# Fitting a nanobody to a helical patch on a DNA-packaging protein

A surface that mixes oily and charged side chains sets a binder two tasks: cover the oily parts closely, and leave the charges with either water or a partner. Our target, a DNA-packaging protein from Bacillota, presents such a surface, mostly on helices.

Target sequence: MGELITLEDAKSYLRDTPPEDDKFIKDLLIKAARSFCETKLKRPLLAEKMTDETRWDIPEEVIVAMYMLIAHWYENRGVLGRVEGEIAFSVNALIGPYKFHSFGGS

Starting nanobody: EVQLVESGGGLVQPGGSLRLSCAASGGTSSPYDPGWFRQAPGKEREFVAAILGRIGATAYADSVKGRFTISADNSKNTAYLQMNSLKPEDTAVYYCAKITSSGFTDWGQGTLVTVSS

Modelled complex:
């Protein structure tokens, strides 16, 4: 098992993407969206990276947030990796309730 | 500029049903991916449901899954939220918005749903 969002899914969501963008979407945007959400949630989003202690059922809101980030960075490539301004409220509303909180987090 | 207007809120007993509507007006007729949020008194606005129409998918918060159904009628530029098996904890102002590459935008004014005996 790999990414929650496949290249085909992302291209369908973005619509009318030229083939020369495939590597950018697959190798960067999808991974960046997942990595951002993993960092914010402090929880794994790749099933193969989950342990007995970190296993969880990934909420559908996280999937929505990832699509939103992929689209945001595809249309605004100069801000790749940044979640600032208007989009920050939306992403936080989607994933914030599921953020893992632990004392001494390691 | 698109304006979204929610309607269909009201008072209902636990176990009851309501259907909310979100009509788009004042903007282009471009397809959009609707989303519903709700905000209870003293709480932050929380996600309820969305359509990712470009990929033919829907998403629901765990708290409403199985009880709420989101749908859209693109010919009327209207999204719907069918709410069944309502519980007191569903009491909130329900807002609709568009899902865009800039986030949820064009928020409506909200419609109040009260679930109480």
């Amino acid at each position: 098992m790999g990414e929650l969002i496949t290249l085909e899914d992302a291209k369908s969501y973005l619509r009318d993407t030229p083939p020369e963008d495939d590597k950018f979407i697959k190798d960067l945007l999808i991974k960046a969206a997942r990595s951002f959400c993993e960092t914010k949630l402090k929880r794994p989003l790749l099933a193969e990276k989950m342990t007995d202690e970190t296993r969880w059922d990934i909420p559908e809101e996280v999937i929505v947030a990832m699509y939103m980030l992929i689209a945001h960075w595809y249309e605004n490539r100069g801000v790749l990796g940044r979640v600032e301004g208007e989009i920050a409220f939306s992403v936080n509303a989607l994933i914030g309730p599921y953020k893992f909180h632990s004392f001494g987090g390691s | 500029e698109v304006q979204l207007v929610e309607s269909g809120g009201g008072l209902v007993q636990p176990g009851g049903s309501l259907r909310l509507s979100c009509a788009a007006s004042g903007g282009t007729s471009s397809p959009y991916d609707p989303g519903w949020f709700r905000q209870a008194p003293g709480k932050e606005r929380e996600f309820v449901a969305a359509i990712l129409g470009r990929i033919g998918a829907t998403a629901y918060a765990d708290s409403v899954k199985g009880r709420f159904t989101i749908s859209a009628d693109n010919s009327k530029n209207t999204a719907y939220l069918q709410m069944n098996s309502l519980k007191p904890e569903d009491t909130a102002v329900y807002y609709c918005a568009k899902i865009t590459s800039s986030g949820f935008t064009d928020w409506g004014q909200g419609t109040l749903v009260t679930v109480s005996s």

All structures and binding effects here are computed estimates that only experiments could confirm. Numbering runs sequentially along each chain, without an antibody scheme.

The binder initially reaches the target through two of its three variable loops, CDR2 and CDR3, and its supporting framework. Each round applies swaps to the baseline, the best binder so far.

## Round 1: Arg54 to Tyr, Phe104 to Tyr

Q: What do tyrosines do in CDR2 and CDR3?

A: The design ranks far lower. Binder Arg54 originally lies against target Tyr13 and the like-charged Arg15, while binder Phe104 nestles against target Met68, Ser90 and Leu94. The variant cannot be placed reliably, so its contacts offer no explanation.

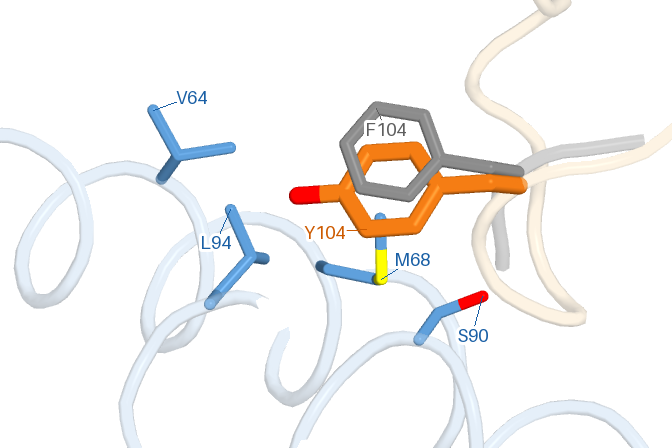
Phe104 to Tyr, overlaid on the earlier pose, with the old side chain gray, the new one orange, and target Val64, Met68, Ser90 and Leu94 blue. Dashes in these pictures mark polar contacts in a single prediction; only those that persist from model to model count as bonds in the text.

## Round 2: Asp33 to Asn, Ser101 to Tyr

Q: What if CDR1 gives up a charge and CDR3 takes on a ring?

A: Predicted binding is much weaker. In the baseline, binder Asp33 grazes target Tyr13, and binder Ser101 sits against target Ala71, hydrogen-bonding to target His72 and Glu75. Tyrosine may be too bulky there, though the variant's placement is uncertain.

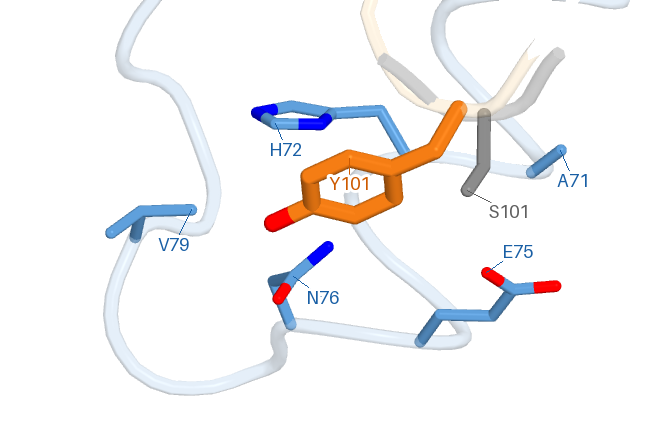
Ser101 to Tyr, overlaid on the earlier pose, near target Ala71, His72 and Glu75.

## Round 3: Thr28 to Asp, Tyr32 to Asp, Gly53 to Ser, Gly56 to Ser

Q: How do two CDR1 acids and two CDR2 serines fare?

A: The rank is about level, and the baseline stays. Binder Asp32 forms a salt bridge, a pairing of opposite charges, with target Arg15; the other three make no lasting contact. The bridge may only repay the cost of taking both charges away from water.

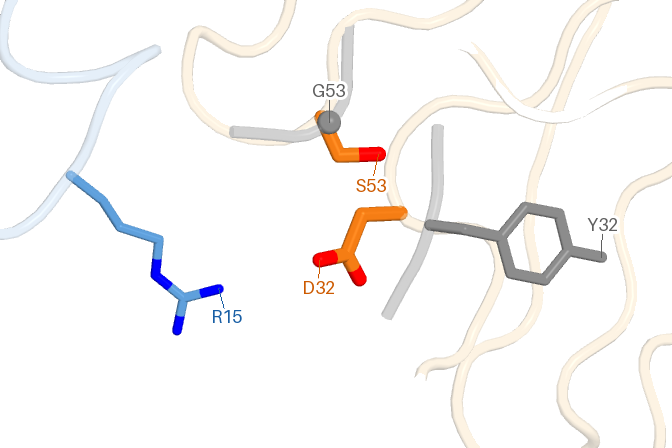
Tyr32 to Asp and Gly53 to Ser, with target Arg15.

## Round 4: Pro34 to Met, Ser102 to Met

Q: What comes of methionines in CDR1 and CDR3?

A: Computed binding goes up, and both swaps enter the baseline. Binder Met102 rests on target His72, which serine only brushed, while position 34 stays off the interface. Elsewhere, the binder gains packing with target Glu61, Val64 and Phe89 but loses polar bonds to target Glu60. Broader packing may explain the gain, though neither swap is tested alone.

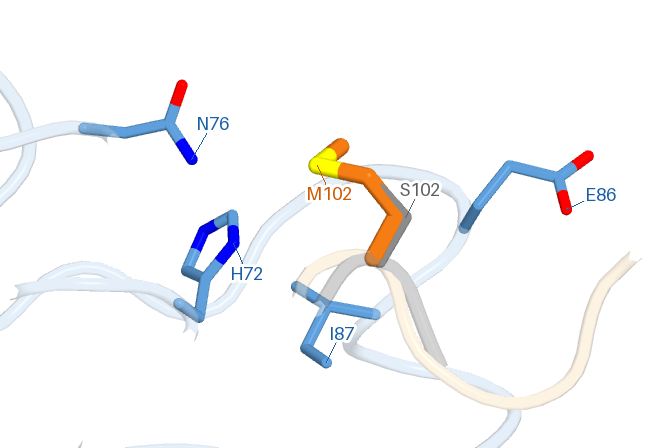
Ser102 to Met, near target His72, Glu86 and Ile87.

## Round 5: Pro31 to Val, Ala57 to Arg

Q: How about a CDR1 valine with a positive charge in CDR2?

A: This pair ranks higher and is carried forward. Binder Arg57 reaches what alanine does not, forming a salt bridge with target Glu60 and lying against target Ile63. Position 31 has no stable contact before or after, so arginine is the likelier contributor.

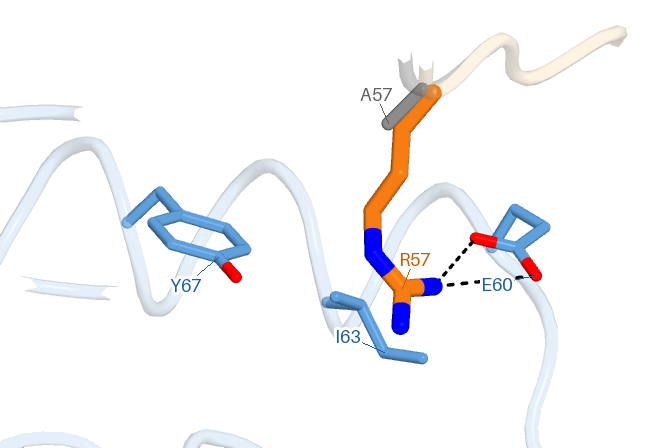
Ala57 to Arg, near target Glu60, Ile63 and Tyr67.

## Round 6: Thr58 to Pro, Ile99 to Met, Ser101 to Arg, Gly103 to Arg

Q: What if a CDR2 proline accompanies a methionine and two arginines in CDR3?

A: Computed binding goes down sharply. Binder Ser101 had fitted against target Ala71 and Glu75, while the other three touched the target lightly. Despite nearby acids, the arginines may lack room, but there is no dependable pose to check.

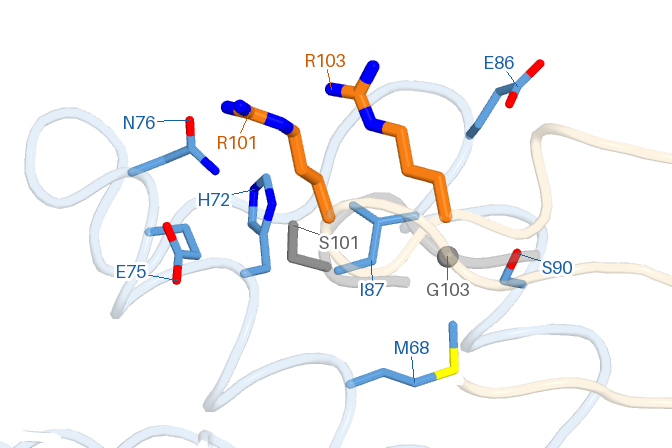
Ser101 to Arg and Gly103 to Arg, near target Met68, His72, Glu75 and Glu86.

## Round 7: Gly56 to Ser, Ser101 to Ala

Q: What happens when CDR2 adds a hydroxyl and CDR3 sheds one?

A: Predicted binding is essentially unchanged, so neither swap is kept. Binder Ala101 loses serine's hydrogen bond to target Glu75 but retains the packing and the backbone bond to target His72, suggesting that the hydroxyl is dispensable. Binder position 56 stays out of contact.

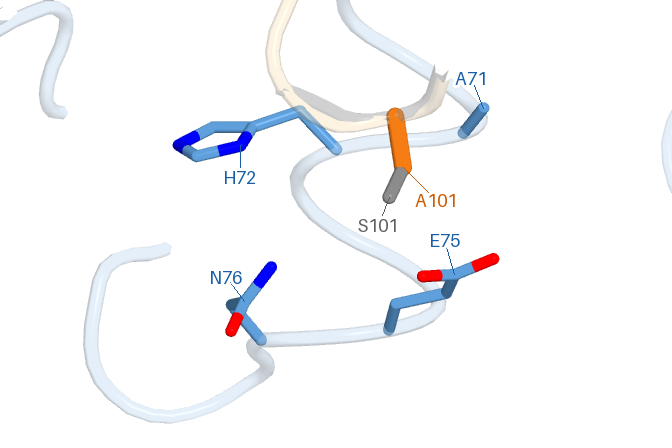
Ser101 to Ala, near target Ala71, His72 and Glu75.

## Round 8: Tyr32 to Asp, Ile55 to Val, Gly56 to Ser, Ser101 to Ala

Q: How does that pair behave alongside a CDR1 acid and a shorter CDR2 side chain?

A: Predicted binding is stronger, and all four swaps join the baseline. Binder Asp32 pairs with target Arg15, and binder Val55 keeps isoleucine's contacts with target Ser12, Tyr13 and Tyr67. These two swaps distinguish this design from round 7, but their shares cannot be separated.

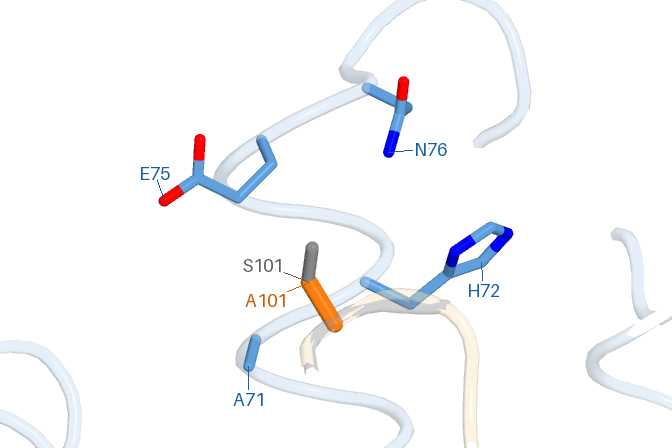
Ser101 to Ala, beside target Ala71, His72, Glu75 and Asn76.

## Round 9: Gly103 to Asp, Phe104 to Tyr

Q: What does a more polar CDR3 bring?

A: It ranks much lower. Binder Tyr104 leaves phenylalanine's place on target Met68, Ser90 and Leu94 for target Glu86, and binder Asp103 finds no steady partner. The largely oily patch probably accommodates these polar groups poorly.

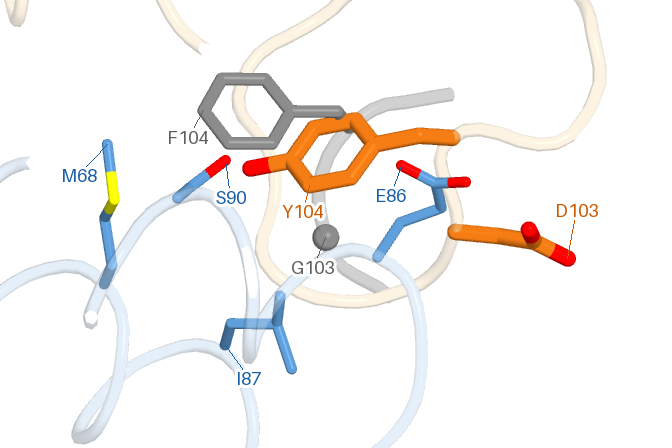
Phe104 to Tyr and Gly103 to Asp, with the old binder overlaid on the new pose, near target Met68, Glu86, Ile87 and Ser90.

## Round 10: Asp33 to Arg, Val55 to Tyr, Met102 to Ala, Phe104 to His

Q: What follows from these changes across all three loops?

A: Predicted binding is far weaker. The swaps replace side chains that cover target Tyr13, Tyr67, His72 and Met68, and also reverse a charge. With no trustworthy pose, the cause stays unresolved.

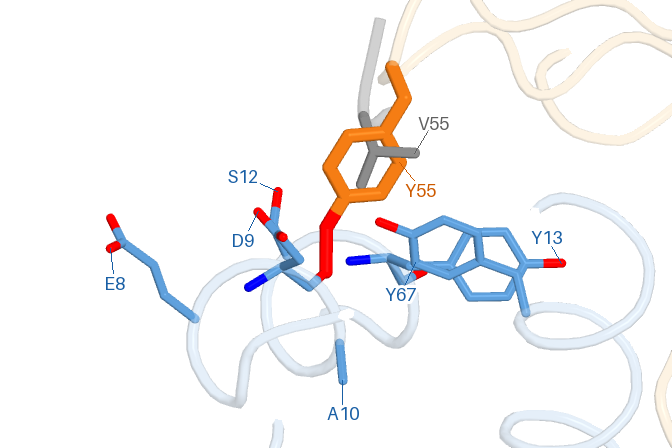
Val55 to Tyr, near target Asp9, Ser12, Tyr13 and Tyr67.

## Round 11: Leu52 to Trp, Thr58 to Tyr

Q: How do two aromatic rings sit in CDR2?

A: Computed binding goes down steeply. Binder Trp52 keeps leucine's contacts with target Tyr13 and Val64 but trades target Tyr67 for Leu94, while binder position 58 still skims target Glu60. Binder Val55 loses target Ser12, suggesting that the bulk displaces the loop.

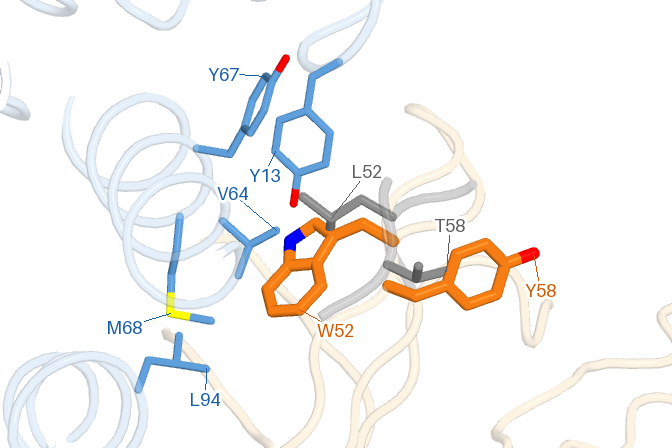
Leu52 to Trp and Thr58 to Tyr, with target Tyr13, Val64, Tyr67 and Leu94.

## Round 12: Leu52 to Phe, Met102 to Leu

Q: What about phenylalanine at that CDR2 position, with leucine in CDR3?

A: The variant ranks far lower. Binder Phe52 keeps leucine's partners, yet binder Val55 again loses target Ser12. Binder Leu102 only brushes target His72, where methionine packed. Either change in shape could be responsible.

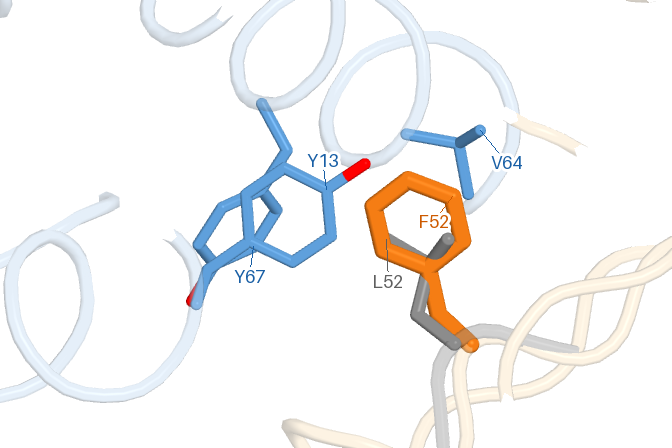
Leu52 to Phe, among target Tyr13, Val64 and Tyr67.

## Round 13: Arg54 to Tyr, Gly103 to Met

Q: What if CDR2 drops its positive charge beside target Arg15 while CDR3 adds a side chain?

A: Predicted binding weakens greatly. Binder Tyr54 hydrogen-bonds to target Arg15, but arginine's bond to the target Tyr13 backbone disappears, as does binder Asp32's salt bridge. Binder Met103 reaches target Glu86 and Ile87, while binder Ala101 loses its bond to target His72. The new contacts seem to come at the expense of better ones.

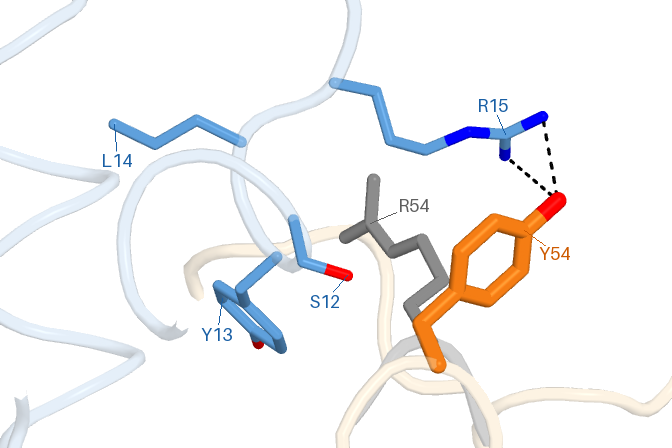
Arg54 to Tyr, near target Tyr13 and Arg15.

## Round 14: Ile99 to Ser, Phe104 to Arg

Q: How does CDR3 respond when two oily residues turn polar?

A: The design ranks much lower, and its pose shifts. Binder Arg104 abandons phenylalanine's patch and merely grazes target Glu86, plausibly because burying a charge is costly. Binder position 99 remains marginal.

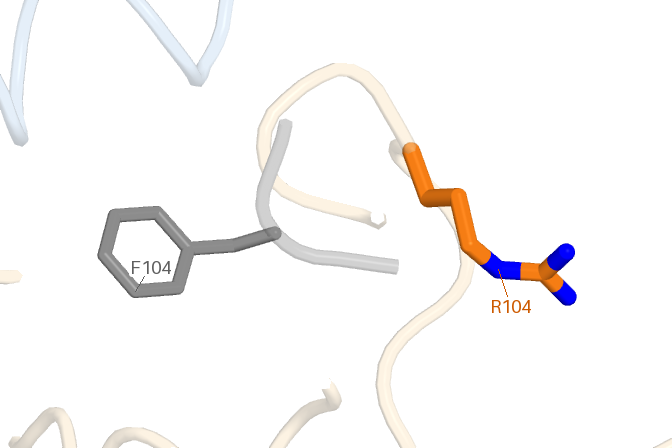
Phe104 to Arg, with the old binder overlaid on the new pose and no target residue near enough to draw.

## Round 15: Asp33 to Lys, Ala59 to Val

Q: What do a CDR1 charge reversal and a branched CDR2 residue do?

A: Computed binding goes down. Binder Lys33 packs against target Tyr13 and bonds to its backbone, while binder Arg54 loses those same contacts, so the two may compete. Binder Val59 keeps target Glu60 but exchanges target Glu61 for Val64.

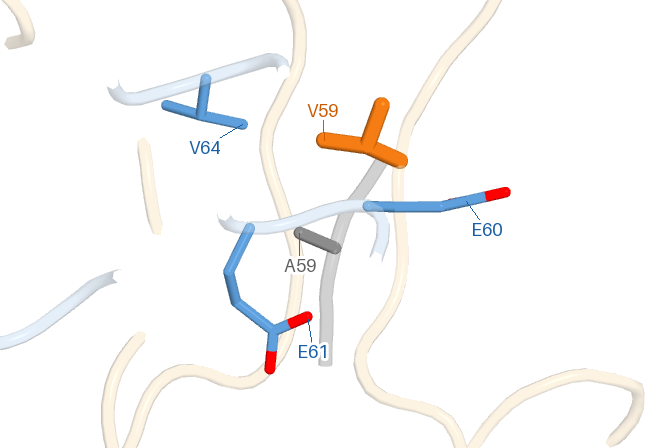
Ala59 to Val, near target Glu60, Glu61 and Val64.

## Round 16: Asp32 to Ala, Thr58 to Val

Q: What if a CDR1 acid and a CDR2 hydroxyl are removed?

A: The rank hardly moves, and the baseline stands. Binder Ala32 cannot form the salt bridge with target Arg15, and binder Val58 skims target Glu60 as threonine did. As in round 3, that bridge appears to be worth little.

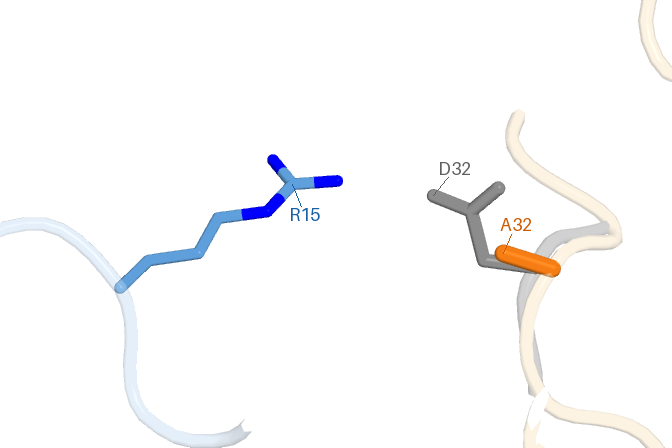
Asp32 to Ala, with target Arg15.

## Round 17: Thr100 to Ser, Gly103 to Glu

Q: What results from trimming one CDR3 residue and making another acidic?

A: Predicted binding is much weaker. Binder Ser100 loses a faint contact with target Met68, and binder Glu103 meets target Glu86 and the Ile87 backbone. Binder Ala101 comes away from target Ala71, His72 and Glu75. As in round 13, replacing glycine may reshape the loop.

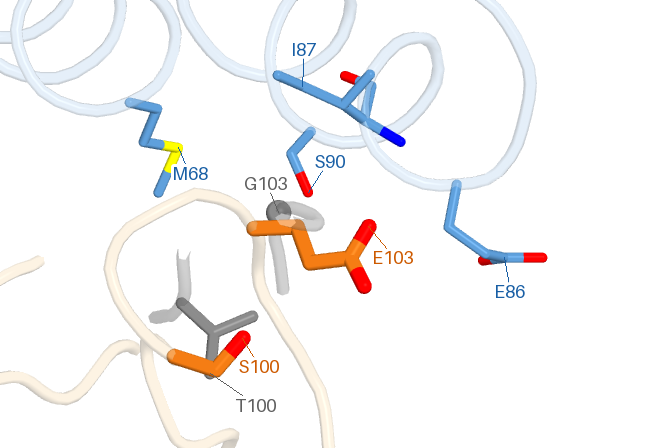
Gly103 to Glu and Thr100 to Ser, near target Met68, Glu86, Ile87 and Ser90.

## Round 18: Gly103 to Leu, Phe104 to Met

Q: How do two oily, ringless residues fare in CDR3?

A: They rank far lower, with an altered pose. Binder Leu103 leans on target His72, but binder Met104 holds none of phenylalanine's contacts. Oiliness alone seems insufficient here.

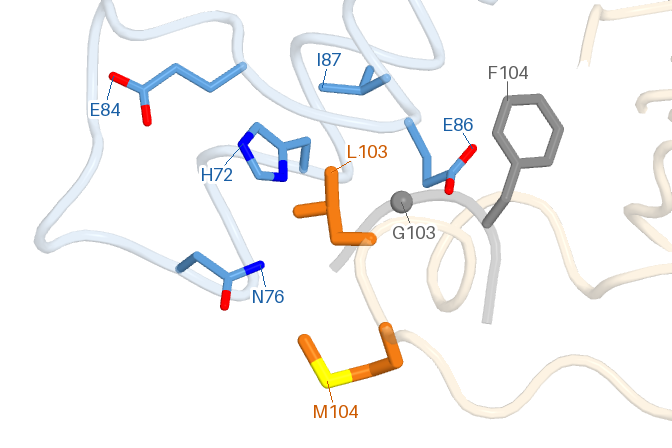
Phe104 to Met and Gly103 to Leu, with the old binder overlaid on the new pose, near target His72, Glu86 and Ile87.

## Round 19: Asp32 to Ser, Phe104 to Ile

Q: What about a CDR1 serine with a branched side chain replacing the CDR3 ring?

A: Computed binding goes down sharply, although binder Ile104 keeps phenylalanine's partners. Binder Phe37 loses target Phe89 and Ala93, and the salt bridges from binder positions 32 and 57 vanish. Since round 16 tolerates losing Asp32, isoleucine's shape is the likelier cause.

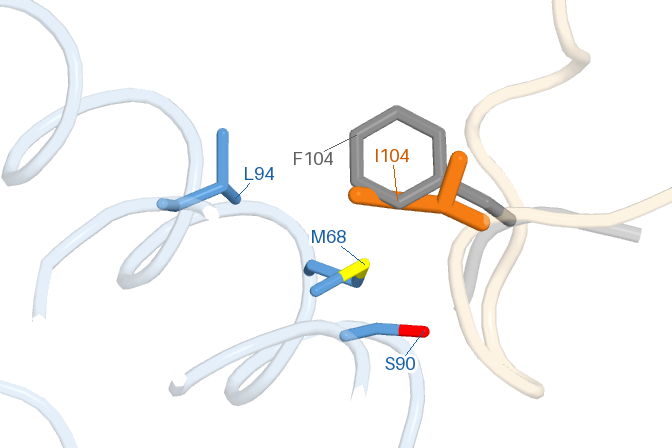
Phe104 to Ile, among target Met68, Ser90 and Leu94.

## What this target wants

The best design is the one from round 8, which carries the swaps of rounds 4, 5 and 8 and ranks far higher than the start.

Final nanobody: EVQLVESGGGLVQPGGSLRLSCAASGGTSSVDDMGWFRQAPGKEREFVAAILGRVSRTAYADSVKGRFTISADNSKNTAYLQMNSLKPEDTAVYYCAKITAMGFTDWGQGTLVTVSS

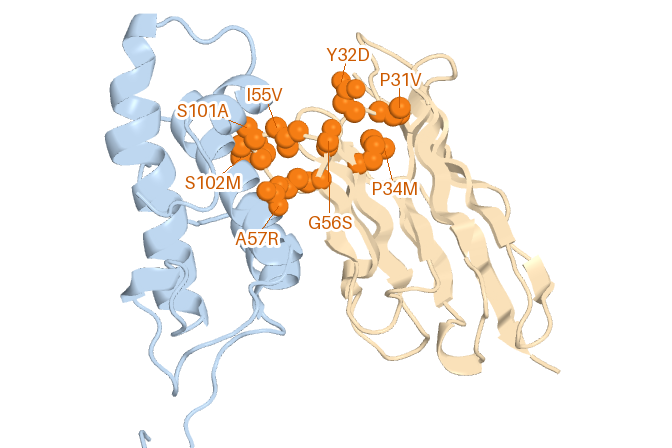
The final complex, with the target pale blue, the binder pale orange and side chains that differ from the start as orange spheres.

In the binder's CDR3, the predictions favor phenylalanine at 104 against target Met68, Ser90 and Leu94, with glycine beside it at 103. Every variant replacing either ranks far lower, though always with other swaps present. They also favor a small residue at 101, alanine or serine, and methionine at 102 against target His72.

In CDR2, they favor modest aliphatic side chains, Leu52 and Val55, against target Tyr13 and Tyr67. Binder Arg54 bonds to the target Tyr13 backbone, and binder Arg57 pairs with target Glu60. The framework's Phe37, Phe47 and Trp107 cover target Phe89, Ala93 and Leu94, although no swap tests them. The salt bridge from binder Asp32 looks optional.

The predictions argue against rings at binder position 52, bulk at 101, any side chain at 103, and new contacts that displace existing ones. They favor a close-fitting, oily center, with charges placed where they reach a partner without disturbing it.